The target was a plasmid stabilization protein from Burkholderiales.

Target sequence: MSYKLFFLPEARQEWDGLDGSLRTLFKAALKKRLETPRLPGSQLRPPLVDCYKIKLRGVGYRLVYLVRDEATPPDIVVLVVGRRDGGIYEAAAEMLESGRNVDK

Starting minibinder sequence: NTLKVNYEEAKKLAKKYLKEGWKLAQTLLSGKSAYFLFAKGKPFILAKVTDKEEAKKAFEELKKLGGNAEIID

Predicted complex (target, then binder):
């Protein structure tokens, strides 16, 4: 079973602005996460409940997504994508409520 | 933007790019593919090896050249 993938509008803008090579790497990682979204080593702490990260540590980029098992069908929602040094986890926390309410 | 190569080509590319001042910034093994991200400041070059056995072999060999190496799957 594969989860559906959504982006918040702001996260989609960040994604579209990525270098193509970085977007390709994130796509490869997301393919696995859509099959198994709750990887323990990627889990974030409160207030980012049900959120997970994908890191490209060598280049300092991160992607944060919310897992919604209760959605029909189940899905993940990308909250933010960008450089680590830009306060990405704080930004993700600000977007969390919007992520929980996608398609409501 | 993605250079599709086999194992031997990946080795030659890595040797060439490192000699030219690029760094192997990120290595990723996911599914049947290995990805090698070379960086020189802002510009990136991405090489991809798609055969499962070639990808695994290239990942194990090239991750020794530095950068961050990750396995997904």
């Amino acid at each position: 079973m594969s989860y559906k993938l959504f982006f918040l509008p702001e996260a989609r803008q960040e994604w579209d602005g990525l270098d193509g090579s970085l977007r390709t790497l994130f796509k490869a990682a997301l393919k696995k996460r859509l099959e198994t979204p709750r990887l323990p080593g990627s889990q974030l702490r409160p207030p980012l409940v049900d959120c997970y990260k994908i890191k490209l540590r060598g280049v300092g980029y991160r992607l944060v997504y919310l897992v919604r098992d209760e959605a029909t069908p189940p899905d993940i929602v990308v909250l933010v994508v960008g450089r680590r040094d830009g306060g990405i986890y704080e930004a993700a926390a600000e977007m969390l409520e919007s992520g929980r309410n996608v398609d409501k | 933007n993605t250079l599709k190569v086999n194992y031997e080509e990946a080795k030659k590319l890595a040797k060439k790019y490192l000699k030219e001042g690029w760094k192997l910034a990120q290595t990723l093994l996911s599914g049947k593919s290995a990805y090698f991200l070379f960086a020189k400041g802002k510009p990136f070059i991405l090489a991809k090896v798609t055969d499962k056995e070639e990808a695994k072999k290239a990942f194990e060999e090239l991750k020794k050249l530095g950068g961050n190496a990750e396995i997904i799957d």

All structures and binding outcomes described here were computed predictions rather than measurements.

## Candidate 1

With K15E/A25V/Q26I, the binder was predicted to bind more tightly than the starting design and became the baseline. Its Q26 had packed against target L25 and L56 and hydrogen-bonded to the backbone of R57 and G58. Isoleucine kept the packing, gave up those bonds and reached target V59, while binder S30 lost its hydrogen bond to the backbone of target A28. Binder position 25 still only grazed the target, and position 15 made no steady contact. Added nonpolar contact may have helped, but no mutation could be credited alone.

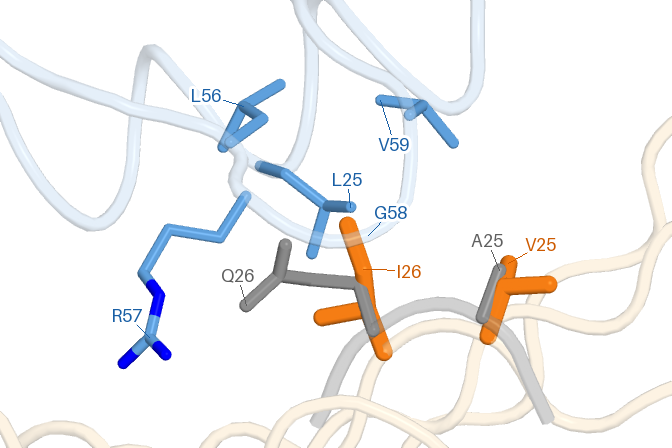
Q26I and A25V beside target L25, L56, R57, G58 and V59, with old side chains gray, new ones orange and target residues blue. Here and below, any dashes link polar atoms that lie close in one sampled model; the text follows the consensus of the predictions, so the two can differ.

## Candidate 2

Predicted affinity fell sharply with F44E/I45N/D73W, and the binder could no longer be placed with confidence. In the baseline, its F44 lay against target D19, L22 and V59, its I45 brushed target S21, and its D73 backbone hydrogen-bonded to target K32. Glutamate at 44 would bring a negative charge beside an aspartate and nonpolar side chains, a plausible but unisolated cause.

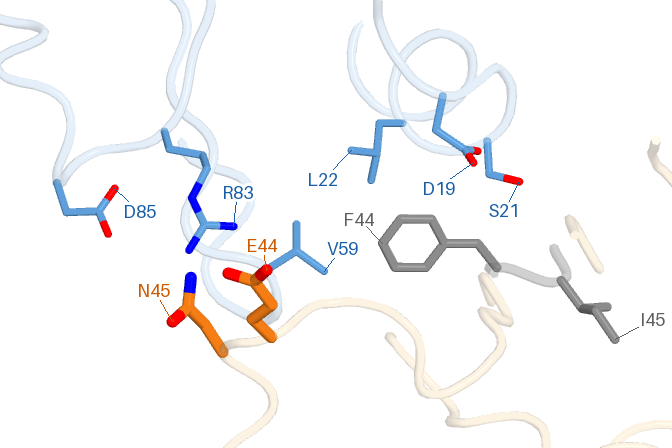
F44E and I45N overlaid on the baseline pose, near target D19, S21, L22 and V59.

## Candidate 3

The single mutation S30D lowered predicted affinity. Serine had only skimmed target A28, and aspartate found no steady partner. Binder L29 gained contact with that alanine, but binder I26 lost its packing against target L25 and V59, and binder L46 also lost target L25. The cost seemed to come from a shift in packing beyond the mutated loop.

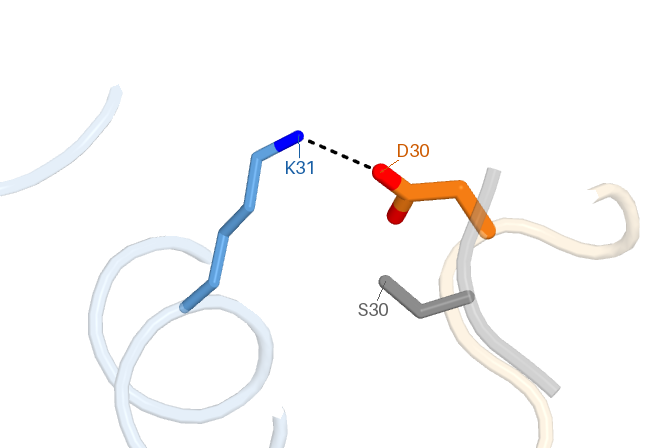
S30D near target K31, with the old binder overlaid on the new pose.

## Candidate 4

The L28D/S30R/L37E candidate was predicted to bind far more weakly, and no reliable complex emerged. Binder L37 had rested on target L25, with binder L28 and S30 at the margin of the same helix. Replacing both leucines with carboxylates, which are costly to remove from water, probably left the sheet ill suited to this nonpolar surface.

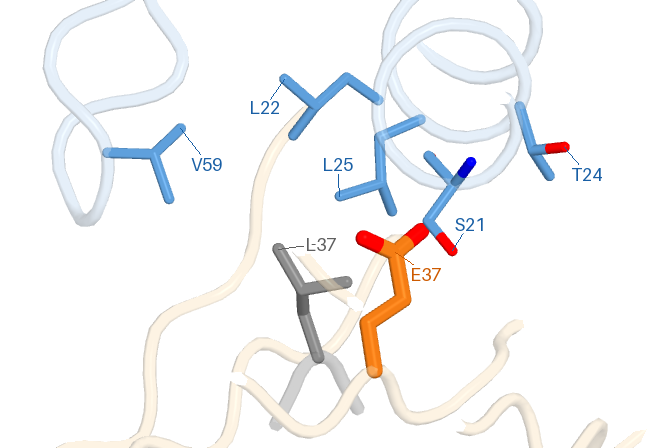
L37E overlaid on the baseline pose, with target S21, L22, T24, L25 and V59.

## Candidate 5

V25L alone caused a large decrease in predicted affinity. The binder's valine had lightly touched target G58 and V59, whereas leucine packed against G58. That closer contact did not itself explain the loss. Possibly the longer side chain crowded the target loop, or the beta-branched valine better supported the binder's first strand.

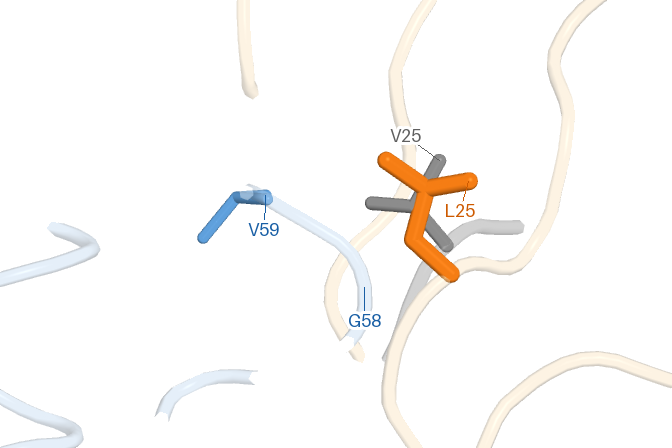
V25L beside target G58 and V59.

## Candidate 6

With K12E/T27S/L28F, predicted affinity fell steeply and the binding mode became uncertain. Binder K12 and T27 had made no steady target contact, and binder L28 had only grazed target L25 and A28, so the contacts offered little explanation. The bulk of phenylalanine or the loss of a strand-favoring threonine may have mattered.

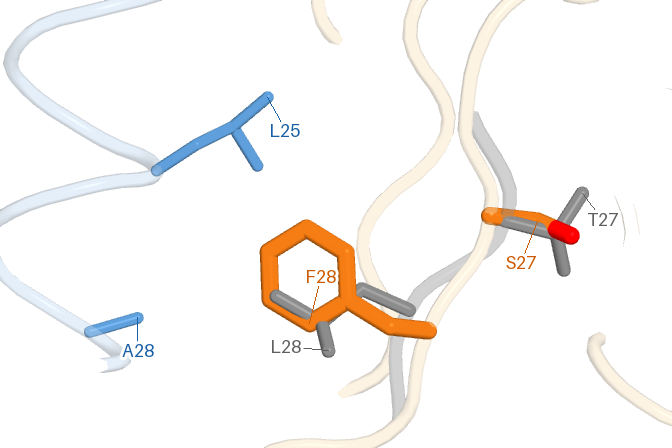
L28F and T27S overlaid on the baseline pose, near target L25 and A28.

## Candidate 7

N1S/V25Q/S30W was predicted to bind much more weakly, with no dependable placement on the target. All the replaced residues had been peripheral: binder N1 near target S21, binder V25 near target G58 and V59, and binder S30 near target A28. The result echoed V25L in suggesting little tolerance for a longer side chain at 25, although the bulky tryptophan could also have been responsible.

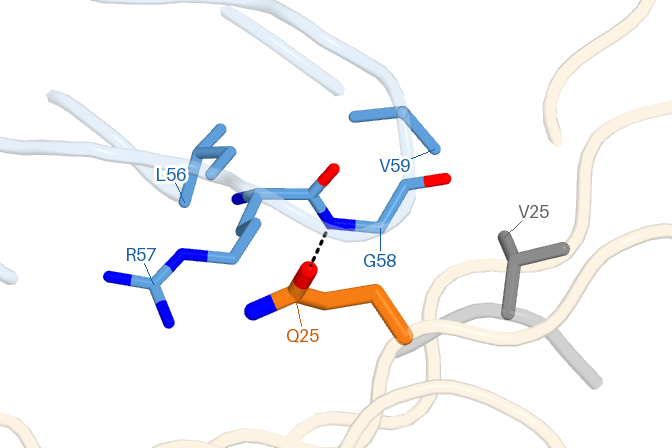
V25Q beside target L56, R57, G58 and V59.

## Candidate 8

N1R/L46K/D73G greatly decreased predicted affinity and left the complex poorly defined. Binder L46 had covered target S21, T24 and L25, where lysine would have put a charge against the helix face. Glycine at binder position 73 could in principle keep the backbone hydrogen bond to target K32, but might loosen the chain end. Neither effect was separated from that of N1R.

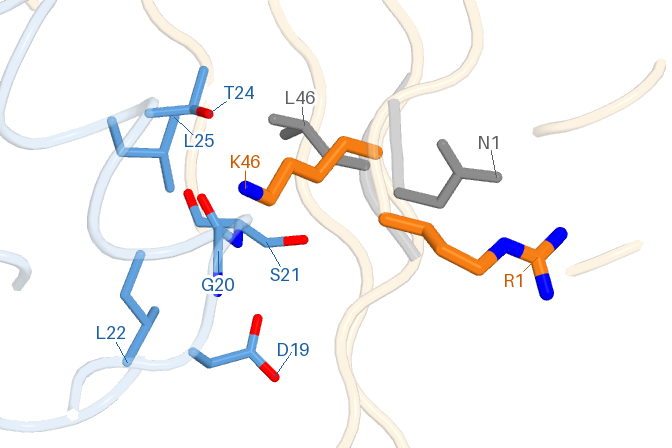
L46K and N1R overlaid on the baseline pose, near target D19, S21, T24 and L25.

## Candidate 9

Predicted affinity decreased with L37M. The binder's leucine had packed only against target L25, while methionine also reached S21 and L22. In addition, binder V25 settled against target V59, and binder E70 formed a salt bridge with target R57. These gains did not account for the outcome, although ordering a flexible methionine may have cost more than the wider contact returned.

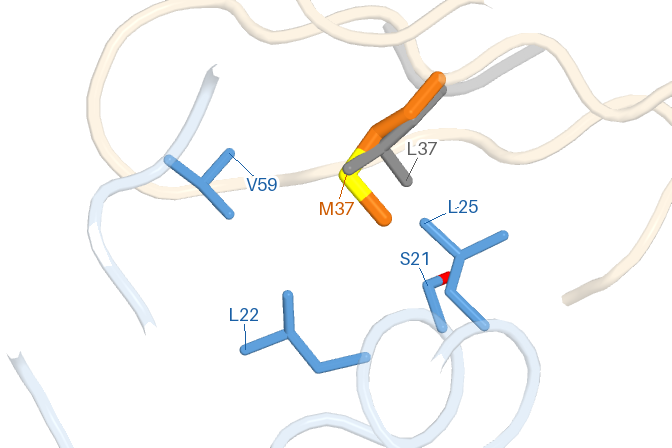
L37M with target S21, L22, L25 and V59.

## Candidate 10

The binder carrying I26P/F44S/I72L was predicted to bind far more weakly and had no trustworthy pose. Proline probably disturbed the strand that had presented binder I26 to target L25, L56 and V59. Serine removed the ring that had covered target D19, L22 and V59. The change at binder position 72, which had met target A29 and K32, was chemically milder, but its share was unknown.

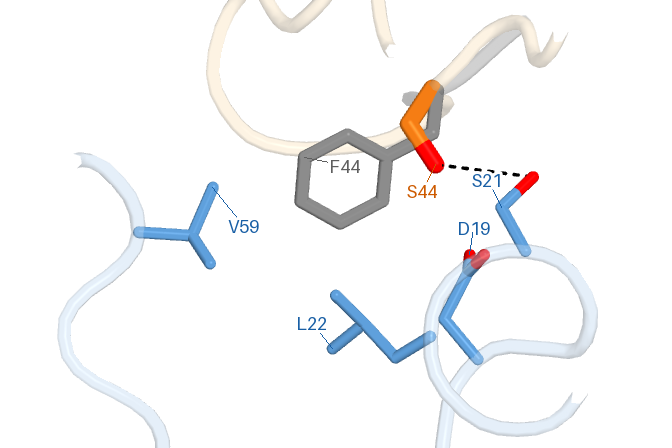
F44S with target D19, S21, L22 and V59.

## Candidate 11

With I26H/Y35R/N68Y, predicted affinity fell. Histidine kept target L25 and L56 and exchanged V59 for G58, hydrogen-bonding to its backbone. Binder Y35 had spanned target T24, L25 and A28, but arginine retained only L25. Binder position 68 still leaned on target R57, binder L28 gained target L25, and binder D73 lost its backbone bond to target K32. Reduced coverage of the target helix was one possible cause.

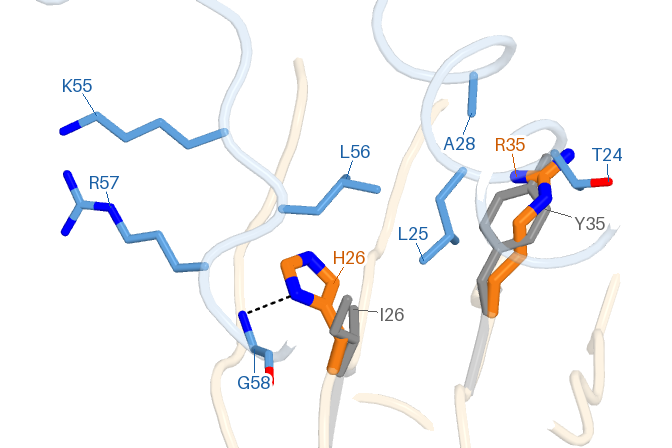
I26H and Y35R with target T24, L25, A28, L56 and G58.

## Candidate 12

V25P/F44R/N68D brought a large fall in predicted affinity, and the binder's placement was unresolved. Proline removed a backbone hydrogen-bond donor from the strand beside target G58 and V59. Arginine at 44, although near target D19, was probably a poor substitute for phenylalanine against target L22 and V59. Any effect of N68D, next to target R57, was obscured.

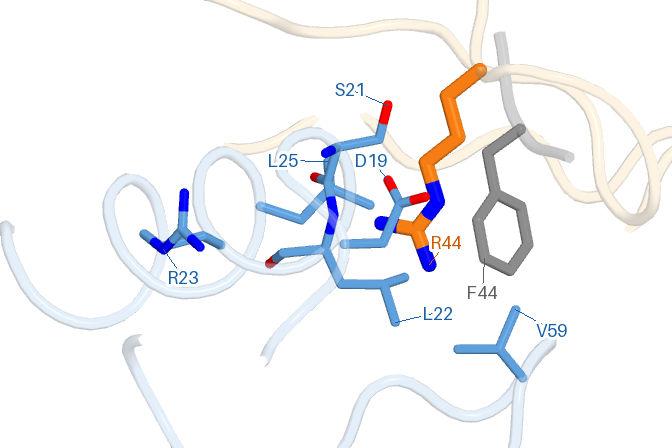
F44R overlaid on the baseline pose, near target D19, L22, R23 and V59.

## Candidate 13

N68D on its own increased predicted affinity and was carried into the baseline. Asparagine had packed against target R57, and the similarly sized aspartate kept that contact while adding a salt bridge. Charge complementarity was the likely source of the gain. This also suggested that the loss in candidate 12 had come from V25P, F44R or both.

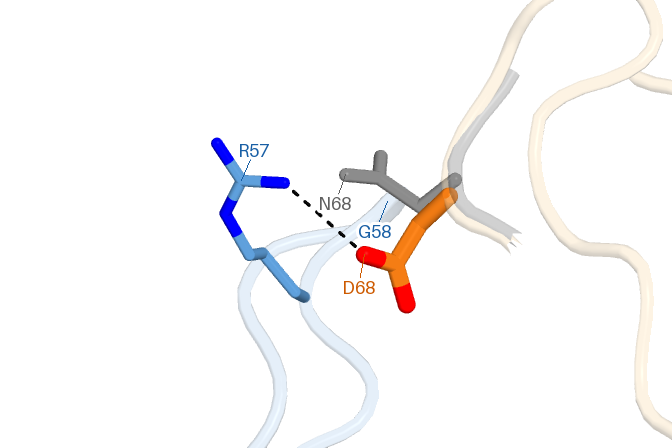
N68D beside target R57 and G58.

## Candidate 14

Against the new baseline, V25M/I26W/Y35I was predicted to bind much more weakly and yielded no convincing complex. Binder positions 25 and 26 both grew beside the target segment from L56 to V59, while position 35 lost the ring that had lain across target T24, L25 and A28. Crowding at one site and lost coverage at the other may have combined.

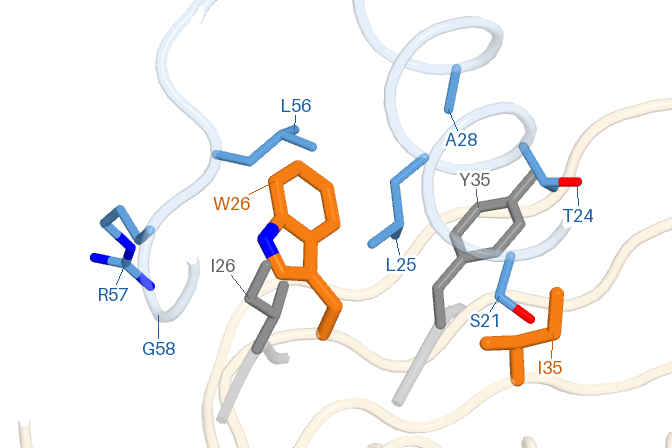
I26W and Y35I with target T24, L25, A28, L56, R57 and G58.

## Candidate 15

Predicted affinity rose with I26Q/S30D/P43V, which became the baseline. The restored glutamine gave up target V59, kept L25 and L56, and again hydrogen-bonded to the backbone of R57 and G58. Binder V25 now packed against target V59, binder L28 against target L25, and binder I72 against target A28. Binder D30 only brushed target A28 and K32, and V43 of the binder had no steady contact.

S30D alone had been unfavorable, and Q26I had belonged to a favorable set. Either their effects depended on context or the accompanying mutations outweighed them.

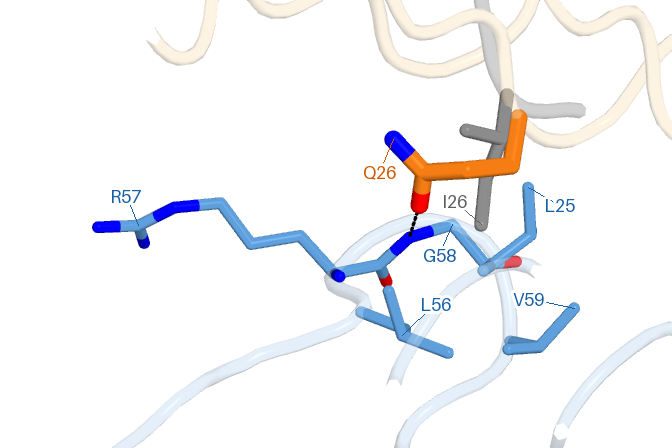
I26Q with target L25, L56, R57, G58 and V59.

## Candidate 16

E70N left predicted affinity essentially unchanged and was not adopted. In this baseline, binder E70 held the salt bridge to target R57, while binder D68 simply packed against that arginine. Asparagine lost the bridge and only grazed target K55. The ion pair apparently contributed little, perhaps because binder D68 still supplied a nearby negative charge.

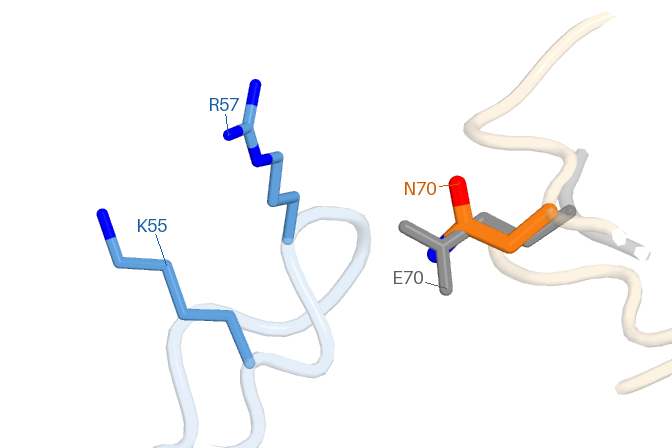
E70N near target K55 and R57.

## Candidate 17

F44L/D68N/E70D sharply decreased predicted affinity. Leucine kept target D19 and L22 but did not reach V59, and binder L28 lost its packing against target L25. Binder N68 lay against target R57 and G58 without a charge, while the shortened acid at 70 no longer bridged to R57. Thinner nonpolar coverage and weaker charge pairing may both have contributed.

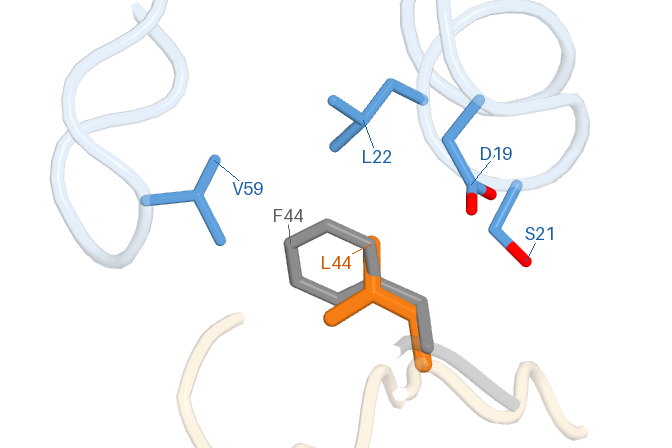
F44L with target D19, S21, L22 and V59.

## Candidate 18

The I45N candidate was predicted to bind about as tightly as the baseline, which was retained. Both side chains made only glancing contact with target S21. Because neighbors in a strand point to opposite faces, binder position 45 probably faced away from the surface engaged by positions 44 and 46. This tolerance made I45N an unlikely cause of the loss in candidate 2.

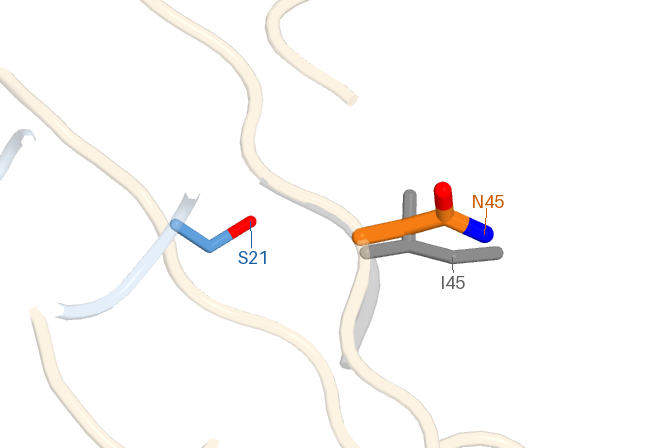
I45N beside target S21.

## What the predictions favored

Candidate 15 was the best design overall and was predicted to bind far more tightly than the start. It carried K15E/A25V/S30D/P43V/N68D, with position 26 returned to glutamine.

Final sequence: NTLKVNYEEAKKLAEKYLKEGWKLVQTLLDGKSAYFLFAKGKVFILAKVTDKEEAKKAFEELKKLGGDAEIID

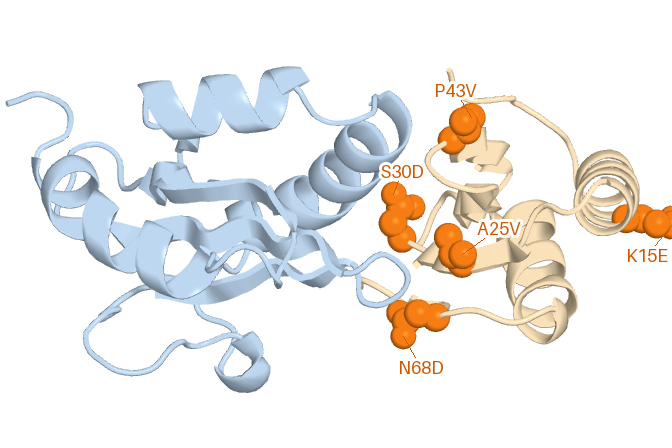
The final complex, with the target pale blue, the binder pale orange and side chains that differ from the start as orange spheres.

The predictions favored a largely nonpolar binder sheet laid over the target helix around L25. Binder leucines 28, 37 and 46 and the aromatic Y35 covered that helix, with I72 farther along it. The binder's F44 spanned target D19, L22 and V59, and every candidate replacing it fared much worse, although always with other mutations present.

Along the target segment from L56 to V59, the favored binder had a compact valine at 25 and a medium-sized residue at 26, where glutamine combined packing with hydrogen bonds to the target backbone and isoleucine was also accommodated. Aspartate at 68, beside target R57, gave the only gain traced to a single mutation, whereas the acid at 70 was dispensable in its presence.

The predictions argued against lengthening binder residue 25 or putting methionine at 37. On the less direct evidence of combined mutations, they also disfavored proline in the first strand, loss of the rings at 35 and 44, and charged side chains on the nonpolar face of the sheet.